# Substitutions in a minibinder against a bacterial carrier domain

A phenylalanine projecting from a helix was the most distinctive residue of the binding site on this target, a bacterial carrier domain-containing protein. Every structure and binding outcome here is a computational prediction, with no assay behind it.

Target sequence: MDQRTPTSIGKWILFHRQRMKGAGMDEMKEIVLEYIVDEYLDEDEGDEVSYDSPLISSGIVDSFSMVSLKRFLESKYRITLPDEEATPEAFDTVNSICRLVQKHLG

Starting minibinder, 93 residues: SLSEETRAEIERQVETQAARFARFLAREILDPDLDEDELESDVAINPEELPGGEVSVFVLIIIEYRGRSITVEAWLRYENGHLYLQRIEIYVN

Predicted structure:
Amino acid sequence: MDQRTPTSIGKWILFHRQRMKGAGMDEMKEIVLEYIVDEYLDEDEGDEVSYDSPLISSGIVDSFSMVSLKRFLESKYRITLPDEEATPEAFDTVNSICRLVQKHLG
Amino acid sequence: SLSEETRAEIERQVETQAARFARFLAREILDPDLDEDELESDVAINPEELPGGEVSVFVLIIIEYRGRSITVEAWLRYENGHLYLQRIEIYVN
């Protein structure tokens, strides 16, 4: 959409800069959700899972699956999640998982 | 001491979860193109009720694939019908 603003390029740069500032967390949520859907859900189950859906308390992600997810996150983002912080409460939603990962990004 | 029903339920959940985890680890660590027919795993499960009524579960998983092995030691808590991982150690040989 061409804007009548002083520069379409300038608006694109500002919009892109805003997108990049928030894109890390939004991208992370998409990546984590896709991993969960691909690894733990059948095709017809994945459409019902959102960033706030309970994962642990619902049984979608079991206790050993938390380890798989933890190792995925640690490898993907090159972080270490201490076992005492990788709790069922912290892993119960995509949103809480991403907050935990963000806390440990250097 | 644990009831027979509770012990059986813990063992059922662990066996299911350990089998999935064994495939994950073998694929991650040993072979991304895993041939599941060559994957072997054994699980030993030791649930205990501690003083105070808390239920702890120790799990040993031995995974073997094409001459390599992975040993998993896991310490879990069983609460409200669900297992919660407390600690895990993974050894590759």
């Amino acid at each position: 959409m061409d804007q009548r603003t002083p520069t379409s390029i300038g608006k694109w740069i500002l919009f892109h800069r805003q997108r990049m500032k928030g894109a890390g967390m939004d991208e992370m949520k998409e990546i984590v959700l896709e991993y969960i859907v691909d690894e733990y859900l059948d095709e017809d189950e994945g459409d019902e899972v959102s960033y706030d859906s309970p994962l642990i308390s619902s049984g979608i992600v079991d206790s050993f699956s938390m380890v798989s997810l933890k190792r995925f996150l640690e490898s993907k983002y090159r972080i270490t999640l201490p076992d005492e912080e990788a709790t069922p409460e912290a892993f119960d939603t995509v949103n809480s998982i991403c907050r935990l990962v963000q806390k440990h990004l250097g | 001491s644990l009831s027979e029903e509770t012990r059986a339920e813990i063992e059922r959940q662990v066996e299911t979860q350990a089998a999935r985890f064994a495939r994950f680890l073998a694929r991650e660590i040993l072979d991304p193109d895993l041939d599941e027919d060559e994957l072997e795993s054994d699980v030993a499960i030791n649930p205990e009720e501690l003083p105070g009524g808390e239920v702890s579960v120790f799990v040993l998983i031995i995974i073997e694939y094409r001459g390599r092995s992975i040993t998993v030691e896991a310490w879990l808590r069983y609460e409200n019908g669900h297992l919660y991982l407390q600690r895990i150690e993974i050894y590759v040989n």

That phenylalanine, target F64, was surrounded in the starting model by binder Q17 and F21 from helix 1, V59 and I61 from strand 2, and A74 and L76 from strand 3. Binder R20 and E28 formed salt bridges with target D62 and R71, respectively, while strand 4 contacted target S63, V67, R71 and P88. Each mutant was made from the best design so far, the incumbent, and compared with it.

## Q17L

Q17L, in binder helix 1, was predicted to be deleterious. The glutamine had rested against target D62 and F64, and the mutant could not be placed reliably on the target. Leucine suits an aromatic neighbour, but may have been a poor partner for the charged aspartate.

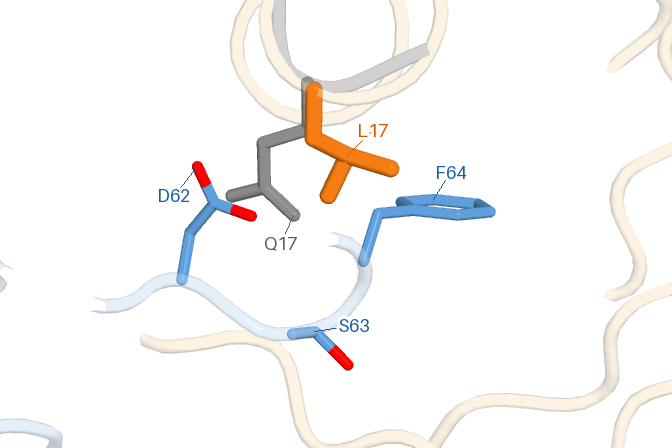
Q17L laid onto the incumbent's pose, with the old side chain gray, the new one orange and target D62, S63 and F64 blue. The close-ups each come from a single predicted structure, whose polar contacts are dashed; some don't hold up in repeat predictions, and the text doesn't count them.

## F21Y

The calculation disfavored F21Y, one helical turn further along. Binder F21 had lain against target F64 and V67, whereas the tyrosine mutant had no dependable binding mode. The added hydroxyl plausibly lacked a hydrogen-bond partner in these nonpolar surroundings.

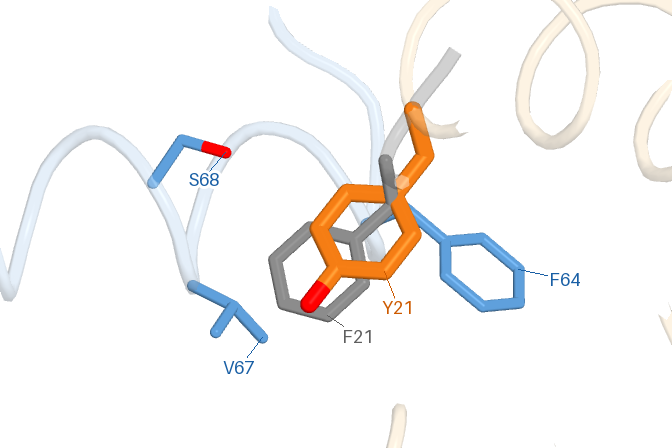
F21Y with target F64, V67 and S68.

## Q17V

Q17V ranked lower than the incumbent. The glutamine's contacts with target D62 and F64 gave way to an uncertain pose. Valine is short, nonpolar and less comfortable in helices, and any of these traits could have contributed.

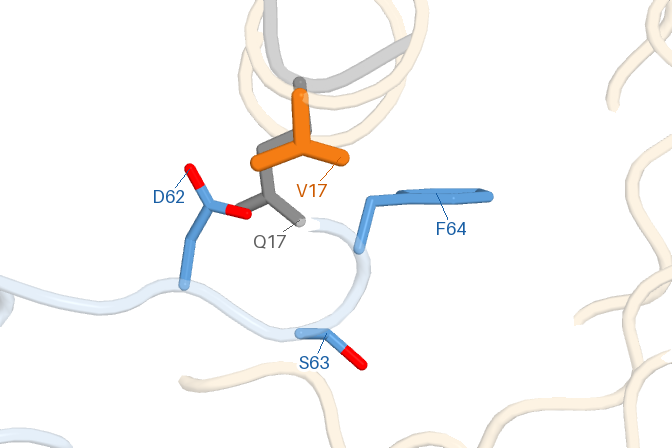
Q17V laid onto the incumbent's pose, beside target D62, S63 and F64.

## L83V

On binder strand 4, L83V was predicted to be neutral and was not kept. Both leucine and valine only grazed target S63. Binder L85 picked up a contact with that serine, without evident benefit.

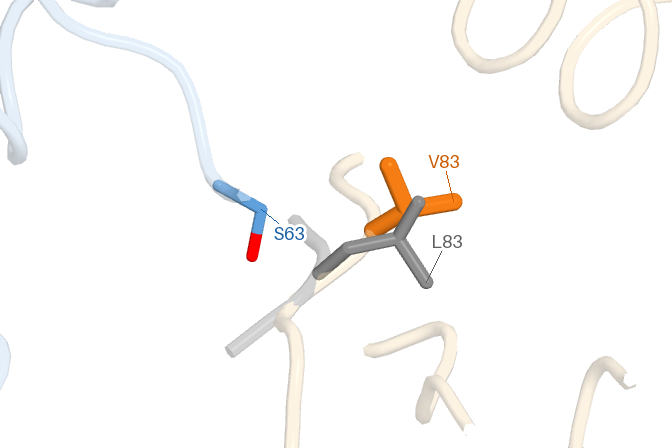
L83V next to target S63.

## Q17N

Q17N was predicted to be tolerated, though it did not displace the incumbent. Asparagine, one methylene shorter than glutamine, stayed against target D62 but no longer reached F64. Set beside the leucine and valine mutants, this suggested that a polar amide near D62 mattered more than touching the ring.

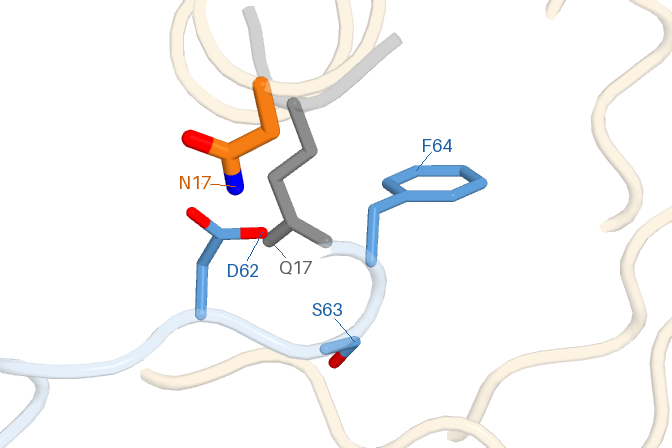
Q17N with target D62, S63 and F64.

## R20Y

The helix 1 substitution R20Y was expected to reduce affinity. Arginine had leaned on target Y40 and formed a salt bridge with D62; with tyrosine, the complex was no longer modelled with confidence. An aromatic ring might pack against Y40, but cannot supply a positive charge.

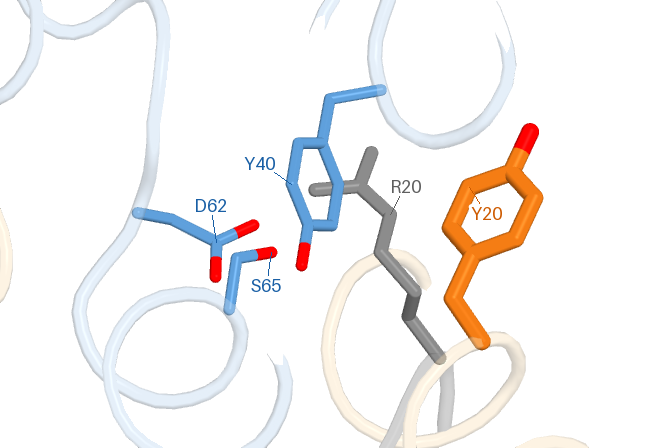
R20Y near target Y40, D62 and S65.

## R20I

R20I was disfavored by the calculation. No convincing pose replaced the one in which arginine met target Y40 and D62. Isoleucine offers neither the reach nor the charge, so the missing salt bridge was a likely cause shared with R20Y.

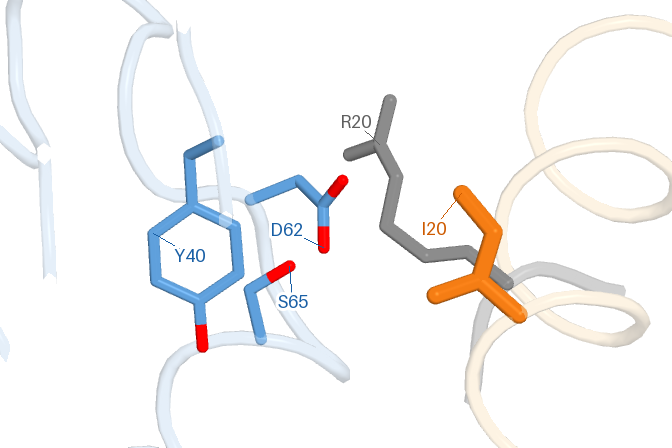
R20I near target Y40, D62 and S65.

## I88R

I88R, on strand 4, ranked level with the incumbent and was set aside. Arginine preserved the isoleucine's contact with target V67 and added a salt bridge to target D83, but also came close to the positively charged target K70. Attraction and repulsion may have roughly cancelled.

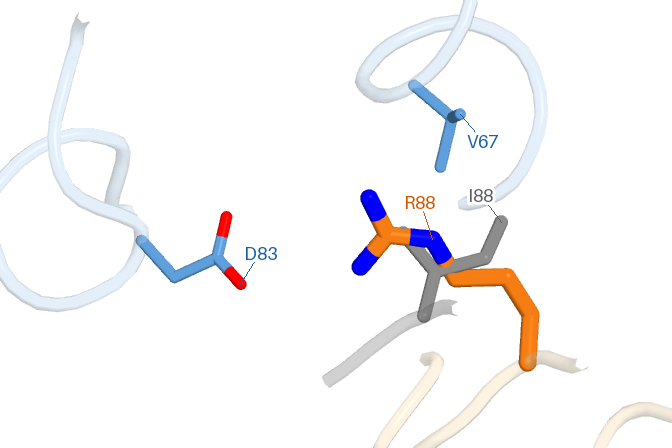
I88R with target V67 and D83.

## Y84I

Y84I was predicted to be strongly advantageous, and this mutant became the incumbent. The strand 4 tyrosine had packed against target P88, while isoleucine merely brushed target S63, so the contacts did not explain so large a gain. Beta-branched residues favor strands, and isoleucine may have steadied this one, or removing the bulky ring may have let it settle better against the target.

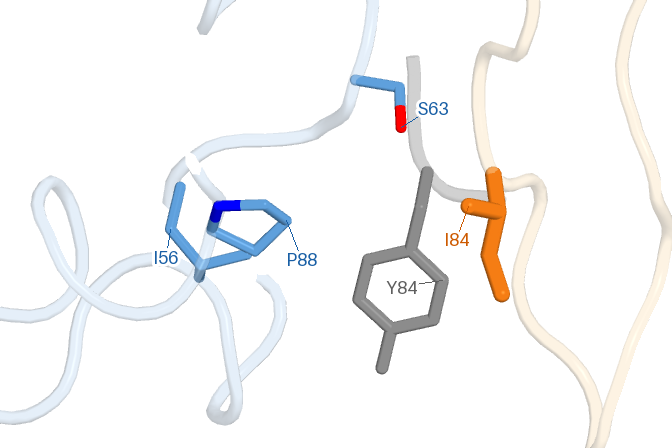
Y84I with target I56, S63 and P88.

## R20T

Made on the Y84I incumbent, R20T was predicted to be damaging. Threonine had no persistent contact with the target, giving up both the packing against Y40 and the salt bridge to D62. Aromatic, aliphatic and small polar replacements had now all ranked lower, pointing to a need for arginine's length and charge.

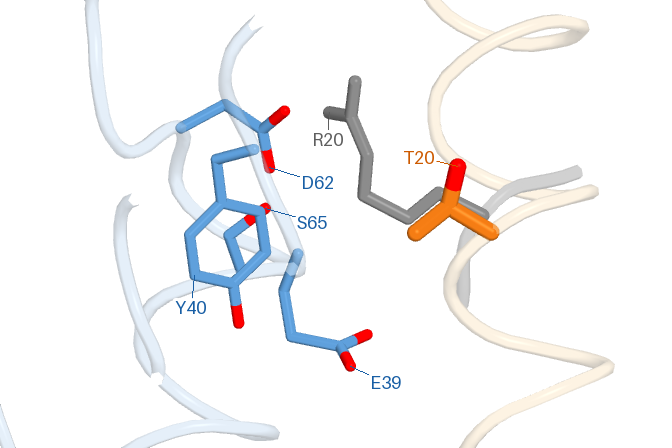
R20T with target E39, Y40, D62 and S65.

## H82R

The calculation favored H82R, which was carried forward alongside Y84I. Histidine at this strand 4 position had made no lasting contact with the target, but arginine hydrogen-bonded to the backbone of target I56 and S57. Loops often leave carbonyl oxygens exposed, and a long side chain tipped with hydrogen-bond donors could probably reach what histidine could not.

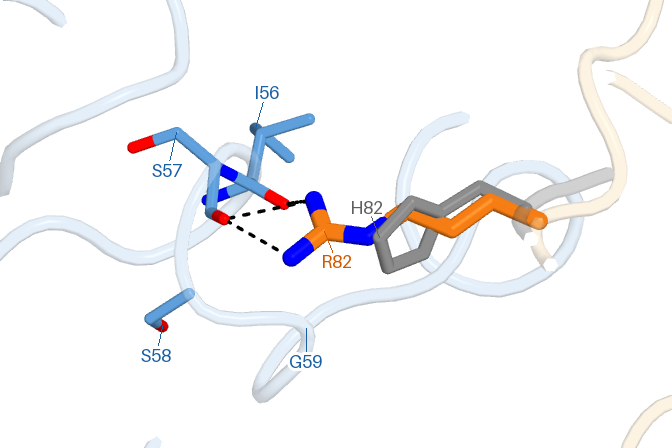
H82R beside target I56, S57, S58 and G59.

## I29L

I29L, in helix 1, left the ranking essentially unchanged and was not adopted. Either isomer only skimmed target R71, so rearranging the branch presumably altered little that the target encountered.

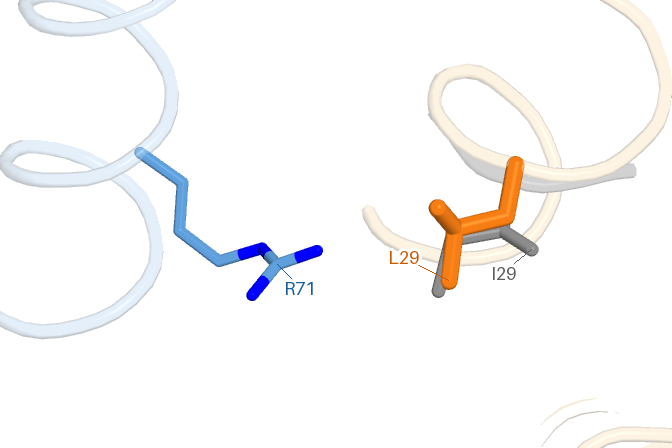
I29L near target R71.

## L83V on the Y84I/H82R design

In this background, L83V was predicted to be neutral, and the incumbent stood. Binder L83 by now made a backbone hydrogen bond to target S63, which dwindled to a marginal contact with valine. Binder L85 gained packing against the same serine, perhaps offsetting the loss.

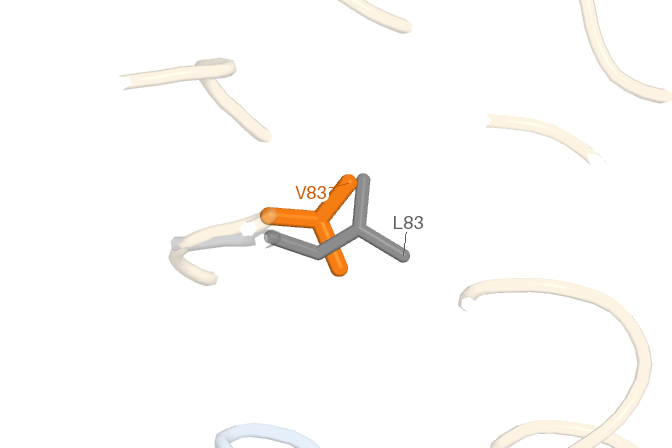
L83V, with no target residue close enough to be drawn.

## Q17L on the Y84I/H82R design

Q17L ranked far lower than this incumbent. Glutamine had still been lying against target D62 and F64, and leucine again left the binder's placement in doubt. The gains on strand 4 apparently had not relaxed the preference for a polar residue here.

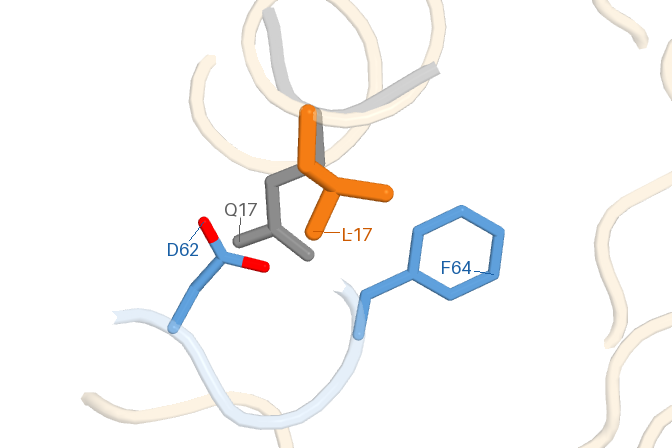
Q17L with target D62 and F64.

## F21Y on the Y84I/H82R design

Here F21Y was expected to reduce affinity sharply. Phenylalanine had covered target F64 and V67, and no trustworthy pose emerged with tyrosine. A loss in both backgrounds strengthened the inference that this patch accommodated a hydroxyl poorly.

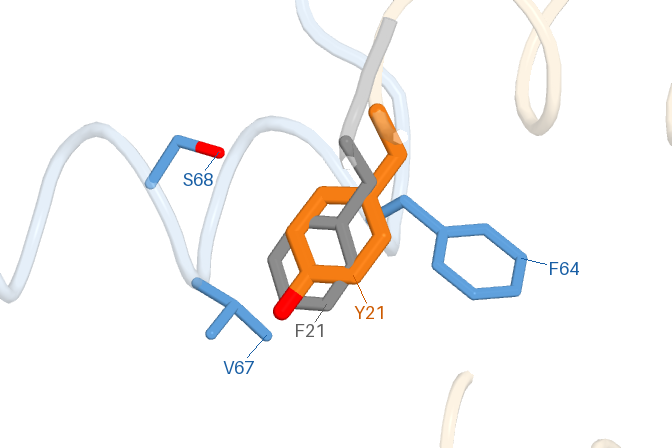
F21Y beside target F64, V67 and S68.

## S41I

S41I, on binder strand 1, was predicted to be tolerated but brought no gain, so serine stayed. Neither residue engaged the target consistently, which probably explained why a marked change in size and polarity mattered so little.

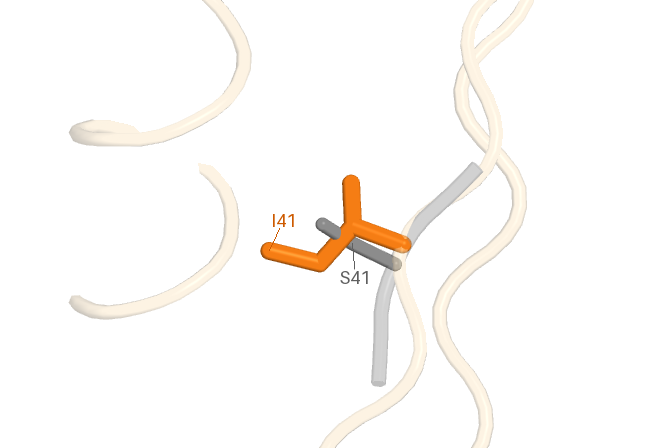
S41I, with no target residue near enough to appear.

## A74L

On strand 3, A74L was predicted to be severely damaging. Leucine contacted target F64 just as alanine had, but binder I88 lost the contact it made with that ring in the incumbent. The small alanine probably left room for F64, and a larger side chain may have kept the ring from seating fully.

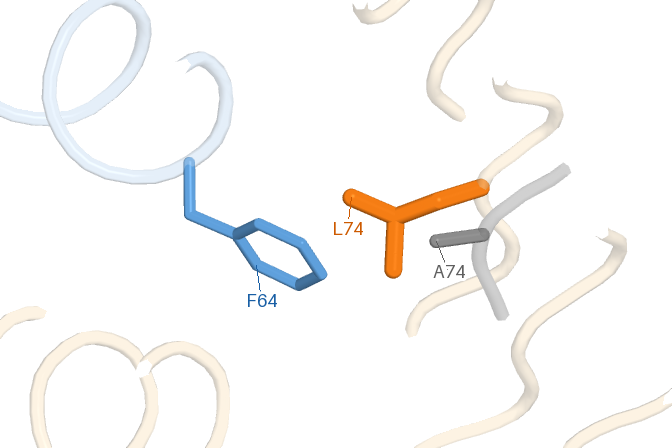
A74L against target F64.

## L76F

L76F, also on strand 3, was strongly disfavored by the calculation. Both side chains packed against target F64, so the contacts alone gave no explanation. One possibility was that a rigid, larger ring fitted the pocket less well than leucine.

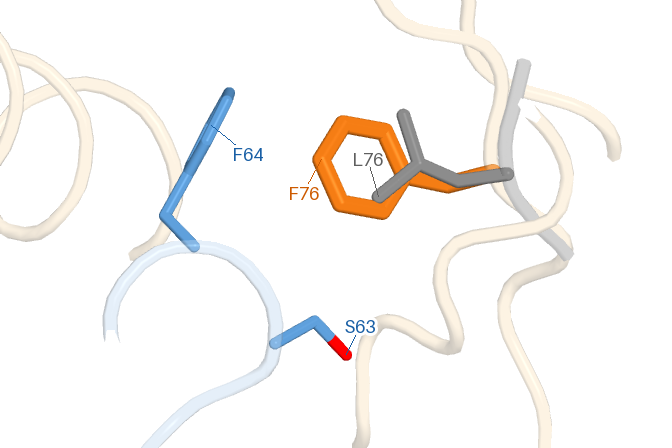
L76F with target S63 and F64.

## L85M

L85M was predicted to be beneficial and was retained. In the incumbent, this strand 4 leucine had offered only a backbone hydrogen bond to target S63. Methionine preserved that bond and also nestled against target S63, F64 and V67. Elsewhere, binder F21 gained contact with target S68, while binder V59 and I90 recovered their starting contacts with target F64 and R71, respectively. The flexible, unbranched chain may have allowed the whole interface to close more snugly.

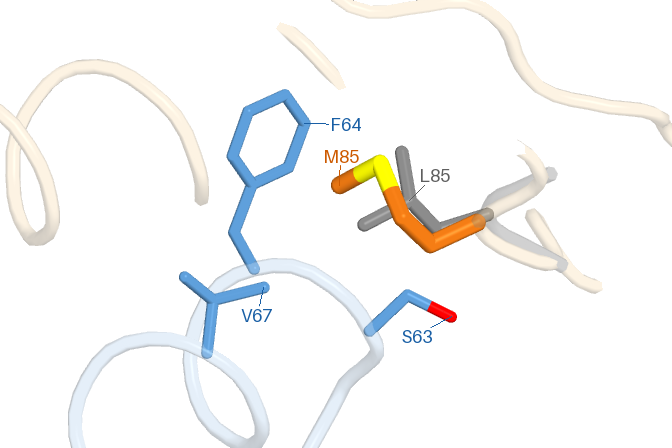
L85M with target S63, F64 and V67.

## The design with H82R, Y84I and L85M

The best design overall combined H82R, Y84I and L85M, all on strand 4. It ranked far higher than the start, and its interface was predicted with confidence. In this model, binder R82 retained its hydrogen bond to the backbone of target I56, though not the one to S57.

Final sequence: SLSEETRAEIERQVETQAARFARFLAREILDPDLDEDELESDVAINPEELPGGEVSVFVLIIIEYRGRSITVEAWLRYENGRLIMQRIEIYVN

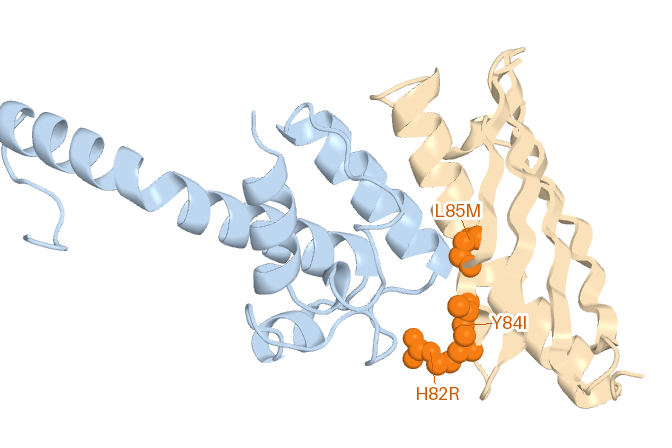
The whole final complex, with the target pale blue, the binder pale orange and the side chains that differ from the start as orange spheres.

## What this target wants from a binder

The predictions favored a closely fitted nonpolar pocket for target F64, lined by binder F21, V59, I61, A74, L76 and M85. Shape seemed to matter as much as hydrophobicity: phenylalanine was preferred at 21, a small alanine at 74, leucine at 76 and a flexible methionine at 85.

Beside the pocket, they favored polar partners for target D62, namely an amide at binder position 17 and an arginine at 20 that also reached target Y40. Along strand 4, the preferred arrangement had arginine at 82 bonding to the target's loop backbone, isoleucine at 84, and backbone hydrogen bonds from 83 and 85 to target S63. Either isoleucine or arginine at 88 could cover target V67. Binder F24, L25, E28 and I90 met target R71, but like V59 and I61 they were never varied, so their importance remained untested.

The substitutions to avoid, by these calculations, were nonpolar residues at binder position 17, uncharged replacements at 20, a hydroxyl on the ring at 21, and added bulk at 74 or 76.